A cysteine lies amid a largely hydrophobic, mostly helical surface of the target, an OsmC family peroxiredoxin. Facing it is a three-helix minibinder of 63 residues. All structures and binding changes described here are computational predictions, not experimental observations.

Target sequence: MADISRKASAHWQGDLRSGQGTVSTESGTLQGAQYSFKTRFEQGSGTNPEELLASAHAGCFTMQLSALLANHGHTVEDLRTEATCEMVKDGPGFKISTMRLVVRGKVGGSDQADFEEHVRQAADMCPMSRIMKGNVDITHEAILE

Starting binder: MSMSNDEMIIEAAIAMLLGMKAAAEGDEELAEQAIEAWSEATGGNEEYTQDFKDWLKTMMGEQ

Co-folded model of the target and the binder:
């Protein structure tokens, strides 16, 4: 059990180029802040570093997943990712211990096993994941809807 | 630079958010700034920098 937890979420509809998405933070600094090739990502004011990390990881991962699925010929209708950043006591302070990614997808042409494999690949390939490995335990759960 | 792993990861997250914004807006100048910020945050690690460049290239719609 973590001593402190922070959450953020990302939602993506469509493929990478024609799709659009939002990112939201638990503090409400980002509330469905849109991001796409055609819309601006609005930055909120006043958030904490761990919430920003969870937002960045959720976004990075979800965009990577969308690209992988589309590249393999799947139709990405909807991806919703929740990233939970957990911290544990480390001496007089805290350190980041775990990032949990739970993604729910509506993906044409896929089945649960295929979706799980793409989620695993996206979690391995995402630049945020690559710099975190060795210091932060990253877990992922894939739910095809 | 004398940052802990947690500090590096947090600074890199800020650069990632800039990259996401650059991709969403098609802002190539911001993309270059995000790459620089990412490289600085990750200590100039060549593999991590290339990972970010590849990701950003894909998200920016470049071949």
């Amino acid at each position: 059990m973590a001593d402190i937890s922070r959450k953020a979420s990302a939602h993506w509809q469509g493929d990478l180029r024609s799709g659009q998405g939002t990112v939201s933070t638990e503090s409400g600094t980002l509330q469905g802040a849109q991001y796409s090739f055609k819309t601006r990502f609005e930055q909120g004011s006043g958030t904490n570093p761990e919430e920003l990390l969870a937002s960045a990881h959720a976004g990075c991962f979800t965009m990577q997943l969308s690209a992988l699925l589309a590249n393999h010929g799947h139709t990405v209708e909807d991806l919703r990712t929740e990233a939970t950043c957990e911290m544990v006591k480390d001496g007089p302070g805290f350190k980041i211990s775990t990032m949990r990614l739970v993604v729910r997808g509506k993906v044409g042409g896929s089945d649960q096993a295929d979706f799980e494999e793409h989620v695993r690949q996206a979690a391995d390939m995402c630049p945020m994941s690559r710099i975190m490995k060795g210091n932060v335990d990253i877990t992922h759960e894939a739910i095809l809807e | 630079m004398s940052m802990s792993n947690d500090e590096m990861i947090i600074e890199a997250a800020i650069a990632m958010l800039l990259g996401m914004k650059a991709a969403a807006e098609g802002d190539e100048e911001l993309a270059e700034q995000a790459i620089e910020a990412w490289s600085e945050a990750t200590g100039g690690n060549e593999e991590y920098t290339q990972d970010f460049k590849d990701w950003l290239k894909t998200m920016m719609g470049e071949q």

The binder's helix 1 runs past the target's Leu53, Ala56 and that cysteine, Cys60, while helices 2 and 3 meet the target around Pro127 and Ile131. Each variant is made from, and compared with, the best design so far, called the reference.

What does Thr58→Ser do in the binder's helix 3?

Result: Predicted binding is about the same, and the reference stays. Threonine only grazes the target's Leu16 and Ala67, and serine, a methyl group smaller, makes no lasting contact. That methyl appears to contribute little.

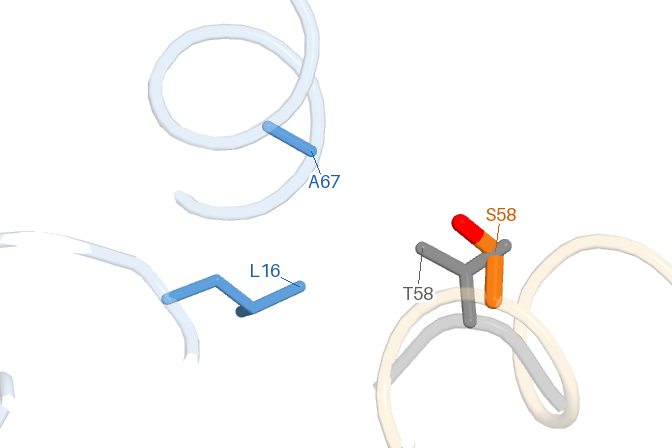
Thr58→Ser near the target's Leu16 and Ala67, with the old side chain gray, the new one orange and target residues blue. The close-ups each come from a single predicted structure, whose polar contacts are dashed; some don't hold up in repeat predictions, and the text doesn't count them.

How does Asp6→Leu fare in helix 1?

Result: The variant is predicted to bind worse and is dropped. Aspartate rests against the target's Lys95 and Ile96 and hydrogen-bonds to the Ile96 backbone. Leucine touches the target's Met87 and Ile96, but its side chain cannot hydrogen-bond. The binder's Asn5 also loses its bond to target Asn135. The new hydrophobic contact apparently fails to repay these polar losses.

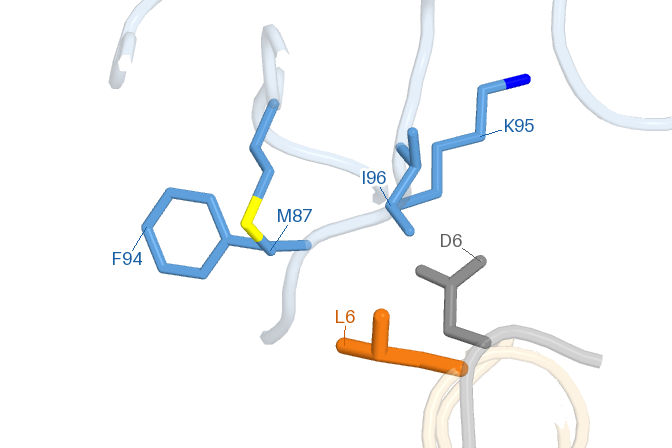
Asp6→Leu beside the target's Met87, Phe94, Lys95 and Ile96.

What follows from Ala13→Leu and Leu17→Ser in helix 1, with Glu62→Ile in the binder's tail?

Result: Far worse binding is predicted, with no reliable placement of the binder, so none is kept. In the reference, Ala13 fits against the target's Leu53 and Met128, Leu17 covers the target's Phe41, Ser55 and Ala56, and Glu62 has no stable partner. Crowding at 13 and lost hydrophobic cover at 17 are plausible causes, but cannot be separated.

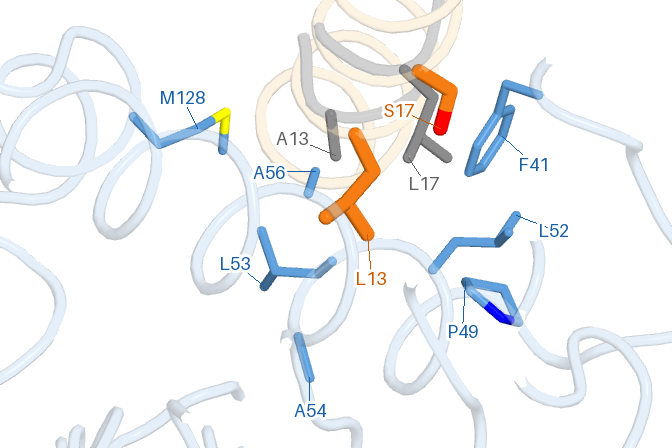
Ala13→Leu and Leu17→Ser, overlaid on the reference pose, near the target's Phe41, Leu53, Ala56 and Met128.

What happens with Asp6→Ile in helix 1?

Result: This variant is predicted to bind worse, so aspartate stays. Like leucine, isoleucine reaches the target's Met87 and Ile96 without the backbone hydrogen bond. The binder also shifts: its Ile9 trades target Met132 for Ile96, and its Asn5 leaves target Asn135. Both replacements suggest that position 6 suits a polar side chain.

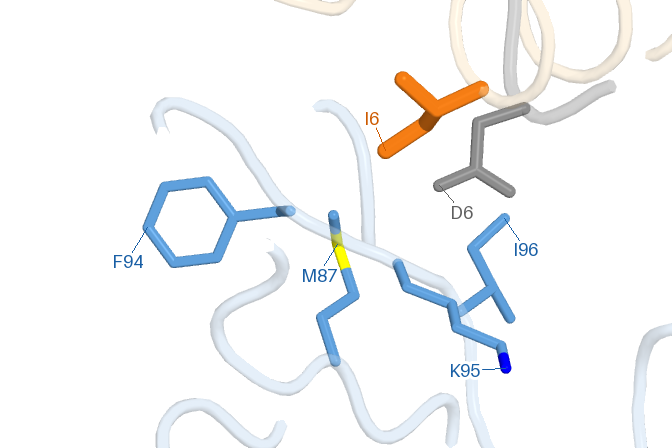
Asp6→Ile beside the target's Met87, Phe94, Lys95 and Ile96.

How do Thr42→Phe in helix 2 and Gln63→Asp at the binder's C-terminus fare together?

Result: The pair is predicted to bind far worse and is discarded. Phenylalanine presses on target Ile131, which threonine only brushes, and aspartate gives up glutamine's faint contact with target Arg17. Elsewhere, the binder's Trp55 loses its hydrogen bond to the backbone of target Cys60. The added ring may disturb the binder's seating, though neither mutation is tested alone.

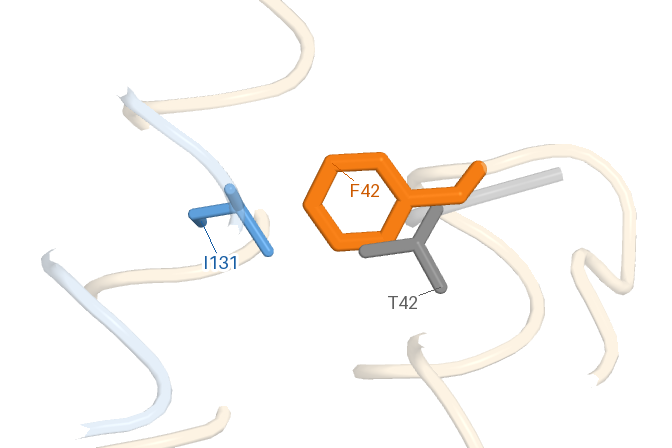
Thr42→Phe next to the target's Ile131.

Does Ile10→Leu in helix 1 make a difference?

Result: The prediction is essentially unchanged, and Ile10 remains. Both isomers lie against the target's Pro49, Leu53 and Ile96, so this hydrophobic patch seems to accept either branching pattern.

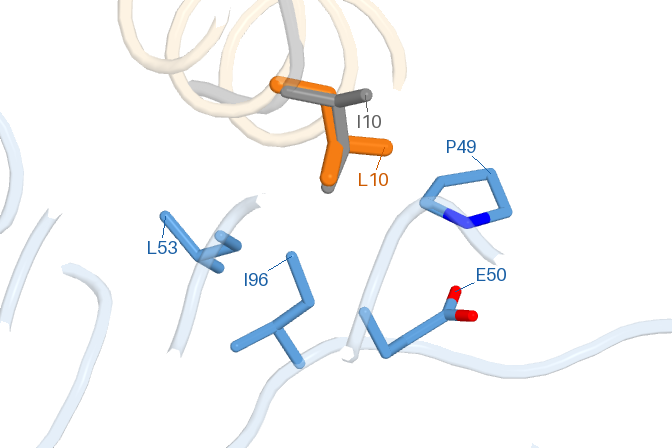
Ile10→Leu among the target's Pro49, Glu50, Leu53 and Ile96.

What comes of Ala13→Tyr, Met16→Leu and Lys21→Gln, all in helix 1?

Result: They are predicted to make binding far worse, leave the pose uncertain, and are not kept. The binder's Lys21 has no regular contact to lose, but its Met16 nestles among the target's Ala56, Cys60, Pro127 and Met128. Branched leucine may fit there less well than flexible methionine, and tyrosine may overfill alanine's space beside target Leu53.

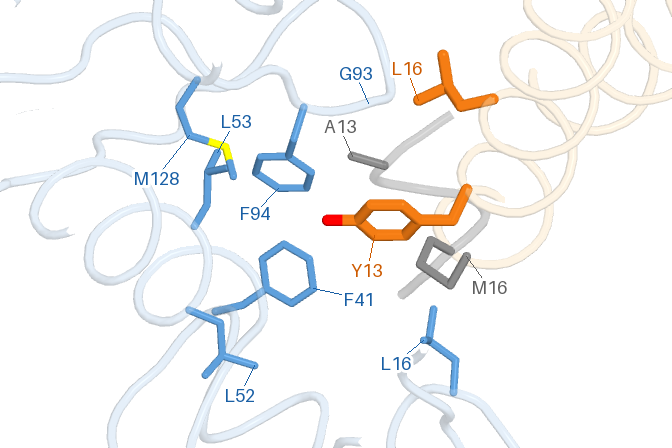
Ala13→Tyr and Met16→Leu, with target residues including Phe41, Leu53, Phe94 and Met128.

What is the effect of Trp55→Leu in helix 3?

Result: This single mutation is predicted to make binding far worse, and is rejected. Tryptophan lies against the target's Cys60, Met63 and Pro127 and hydrogen-bonds to the Cys60 backbone. With leucine, no dependable binding arrangement emerges. Leucine has neither the broad ring nor its NH donor, and either loss could matter.

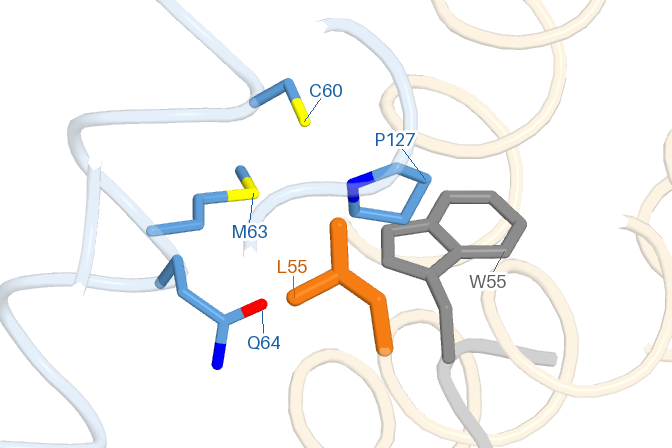
Trp55→Leu beside the target's Cys60, Met63, Gln64 and Pro127.

Where do Ile9→Tyr in helix 1 and Gln33→Glu in helix 2 lead?

Result: The variant is predicted to bind better and becomes the reference. Tyrosine keeps isoleucine's contacts with the target's Leu53 and Met132, adds Ile131 and Val136, and hydrogen-bonds to Asn135. Meanwhile, the binder's Asn5 lets go of that asparagine, and its Ala13 loses target Met128. A ring tipped with a hydroxyl suits a hydrophobic patch with a polar rim. Position 33 makes no steady contact either way, so tyrosine is the likelier contributor, though it is not tested alone.

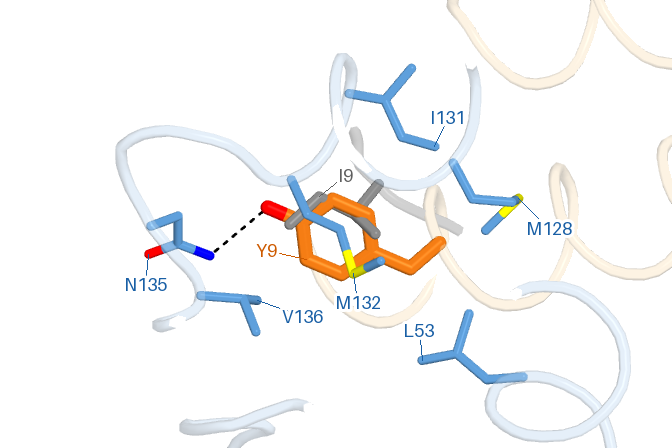
Ile9→Tyr among the target's Leu53, Ile131, Met132, Asn135 and Val136.

What about Ala12→Glu, Glu33→Leu and Glu47→Leu, one in each helix?

Result: Predicted binding is far worse, with no trustworthy pose, and the reference stands. The binder's Ala12 just reaches the target's Met128 and Ile131, so glutamate could push a charge against nonpolar groups. Leucine cannot keep the salt bridge between binder Glu47 and target Arg130. Either might be costly, while position 33 has no firm contact to lose.

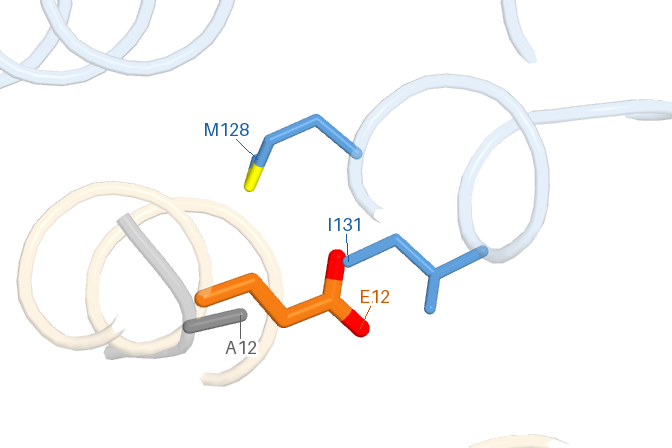
Ala12→Glu, overlaid on the reference pose, near the target's Met128 and Ile131.

How does the binder respond to Glu11→Ala in helix 1?

Result: Better binding is predicted, and the mutation joins the reference. Neither residue makes lasting contact with the target, so the contacts do not explain the gain. Alanine's strong preference for helices is one possible reason.

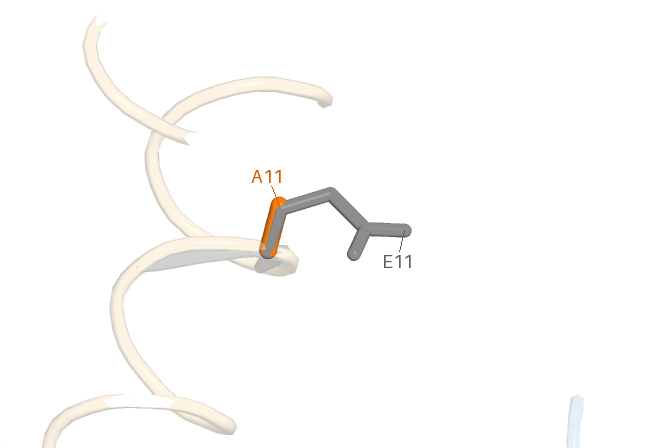
Glu11→Ala, with the old binder overlaid on the new pose and no target residue near enough to draw.

What do Lys21→Ile in helix 1 and Glu47→Gln and Phe52→Val in helix 3 do together?

Result: The variant is predicted to bind about as well as the reference, which stays. Isoleucine gains a contact with target Thr25, while glutamine reduces the salt bridge with target Arg130 to a light touch. Position 52 skims target Pro127 either way, and the binder's Asp51 now packs against that proline. Gains and losses may cancel, or each may be small.

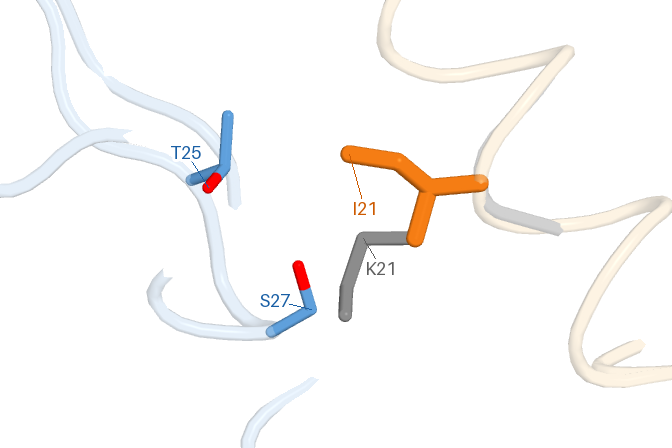
Lys21→Ile near the target's Thr25 and Ser27, with the old binder overlaid on the new pose.

How does Leu17→Ile in helix 1 compare?

Result: Predicted binding holds roughly level, so leucine is retained. In the current reference it touches the target's Phe41, Leu52 and Ala56, and isoleucine does likewise. Similar size and hydrophobicity seem sufficient here.

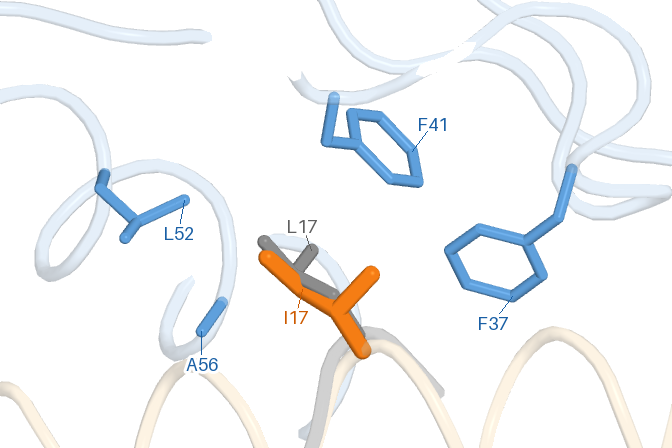
Leu17→Ile beside the target's Phe37, Phe41, Leu52 and Ala56.

What happens when Met20→Phe in helix 1 accompanies Thr58→Phe in helix 3?

Result: The combination is predicted to bind far worse and is set aside. Methionine meets the target's Tyr35, Gly59 and Met63; its replacement loses Tyr35 and adds Ala56 and Cys60. The ring at 58 leans on target Ala67, which threonine hardly reaches. The binder's Trp55, however, loses its hydrogen bond to target Cys60 and its contact with Gln64. One or both rings may displace it, costing more than the new packing earns.

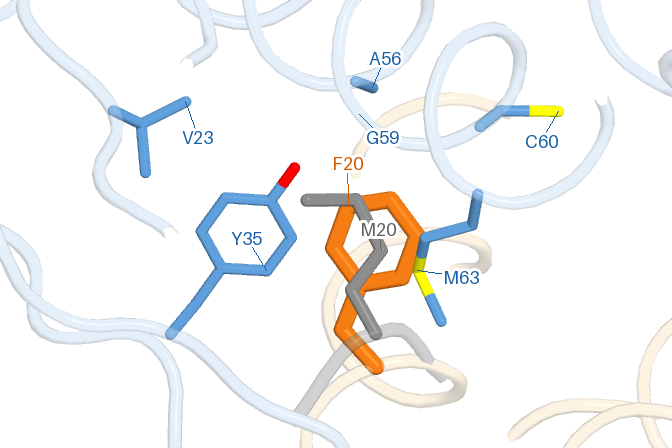
Met20→Phe among the target's Tyr35, Ala56, Gly59, Cys60 and Met63.

How do Asn5→Arg and Asp6→Asn in helix 1 fare with Phe52→Leu in helix 3?

Result: This variant is predicted to bind better, and all three mutations enter the reference. The long arginine lies against target Asn135, which Asn5 by now only brushes. Asn6 gives up aspartate's contacts with the target's Lys95 and Ile96 and hydrogen-bonds to the backbone of target Phe94, preserving a polar link to that strand. Position 52 still skims target Pro127. The binder's Asp51 gains contact with that proline, and its Ile10 loses target Leu53. No single mutation can be given the credit.

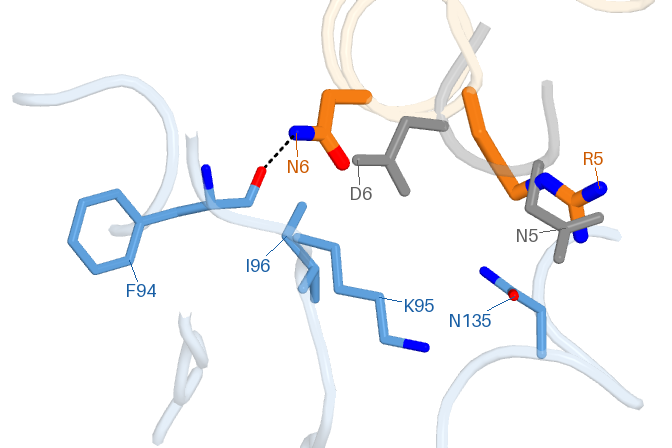
Asn5→Arg and Asp6→Asn near the target's Phe94, Lys95, Ile96 and Asn135.

What follows from Ala13→Tyr and Leu17→Phe in helix 1, with Asp51→Gln in helix 3?

Result: Binding is predicted to be far worse, no convincing pose emerges, and the reference is unchanged. The binder's Ala13 and Leu17 sit against the target helix bearing Leu52, Leu53 and Ala56, where rings may lack room. Glutamine also removes the charge behind Asp51's salt bridge to target Arg130. Any of these could contribute.

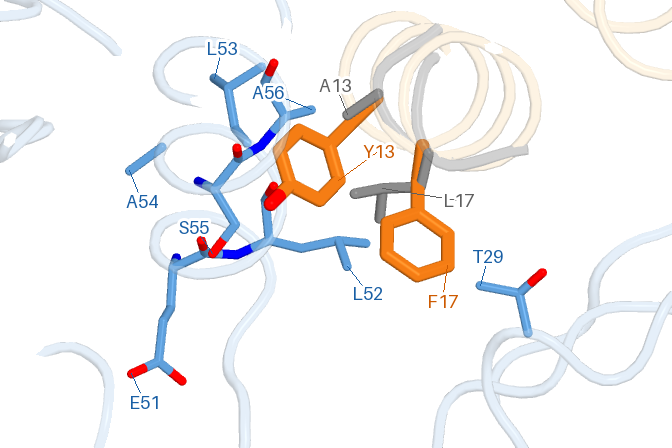
Ala13→Tyr and Leu17→Phe, overlaid on the reference pose, near the target's Leu52, Leu53, Ser55 and Ala56.

The best design overall carries Asn5→Arg, Asp6→Asn, Ile9→Tyr, Glu11→Ala, Gln33→Glu and Phe52→Leu. It is predicted to bind far better than the start, with a confidently modelled interface.

Final binder: MSMSRNEMYIAAAIAMLLGMKAAAEGDEELAEEAIEAWSEATGGNEEYTQDLKDWLKTMMGEQ

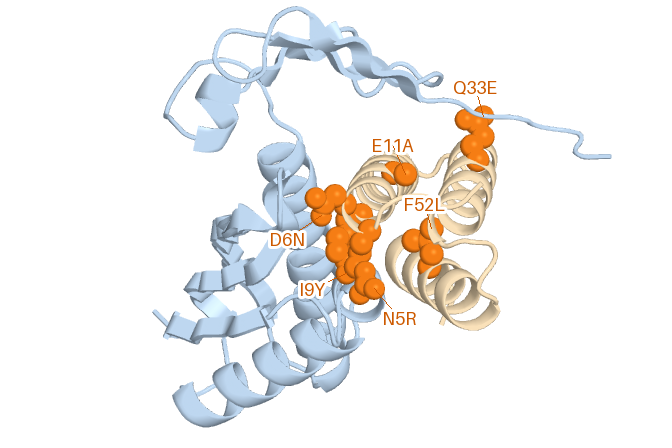
The final complex, with the target pale blue, the binder pale orange and side chains that differ from the start as orange spheres.

The predictions favor a binder anchored by Trp55, which covers the target's Cys60 and bonds to its backbone. Around it, the binder's Met16, Met20 and Met59 supply flexible hydrophobic packing, while its Trp38 and Tyr48 cover target Ile131. Leucine and isoleucine both serve at binder positions 10 and 17. Tyrosine appears to suit position 9 through broad packing, since its hydrogen bond is absent from the final model.

At the edges, the predictions favor a side chain at binder position 6 that can hydrogen-bond to the target's strand backbone, and alanine over glutamate at 11. The binder's Glu47 and Asp51 pair with target Arg130, although the first of these bridges appears dispensable. The predictions argue against leucine or isoleucine at 6 and against added bulk that unsettles Trp55. Large residues at 13 and a charge at 12 also look risky, though that evidence comes only from combined mutations.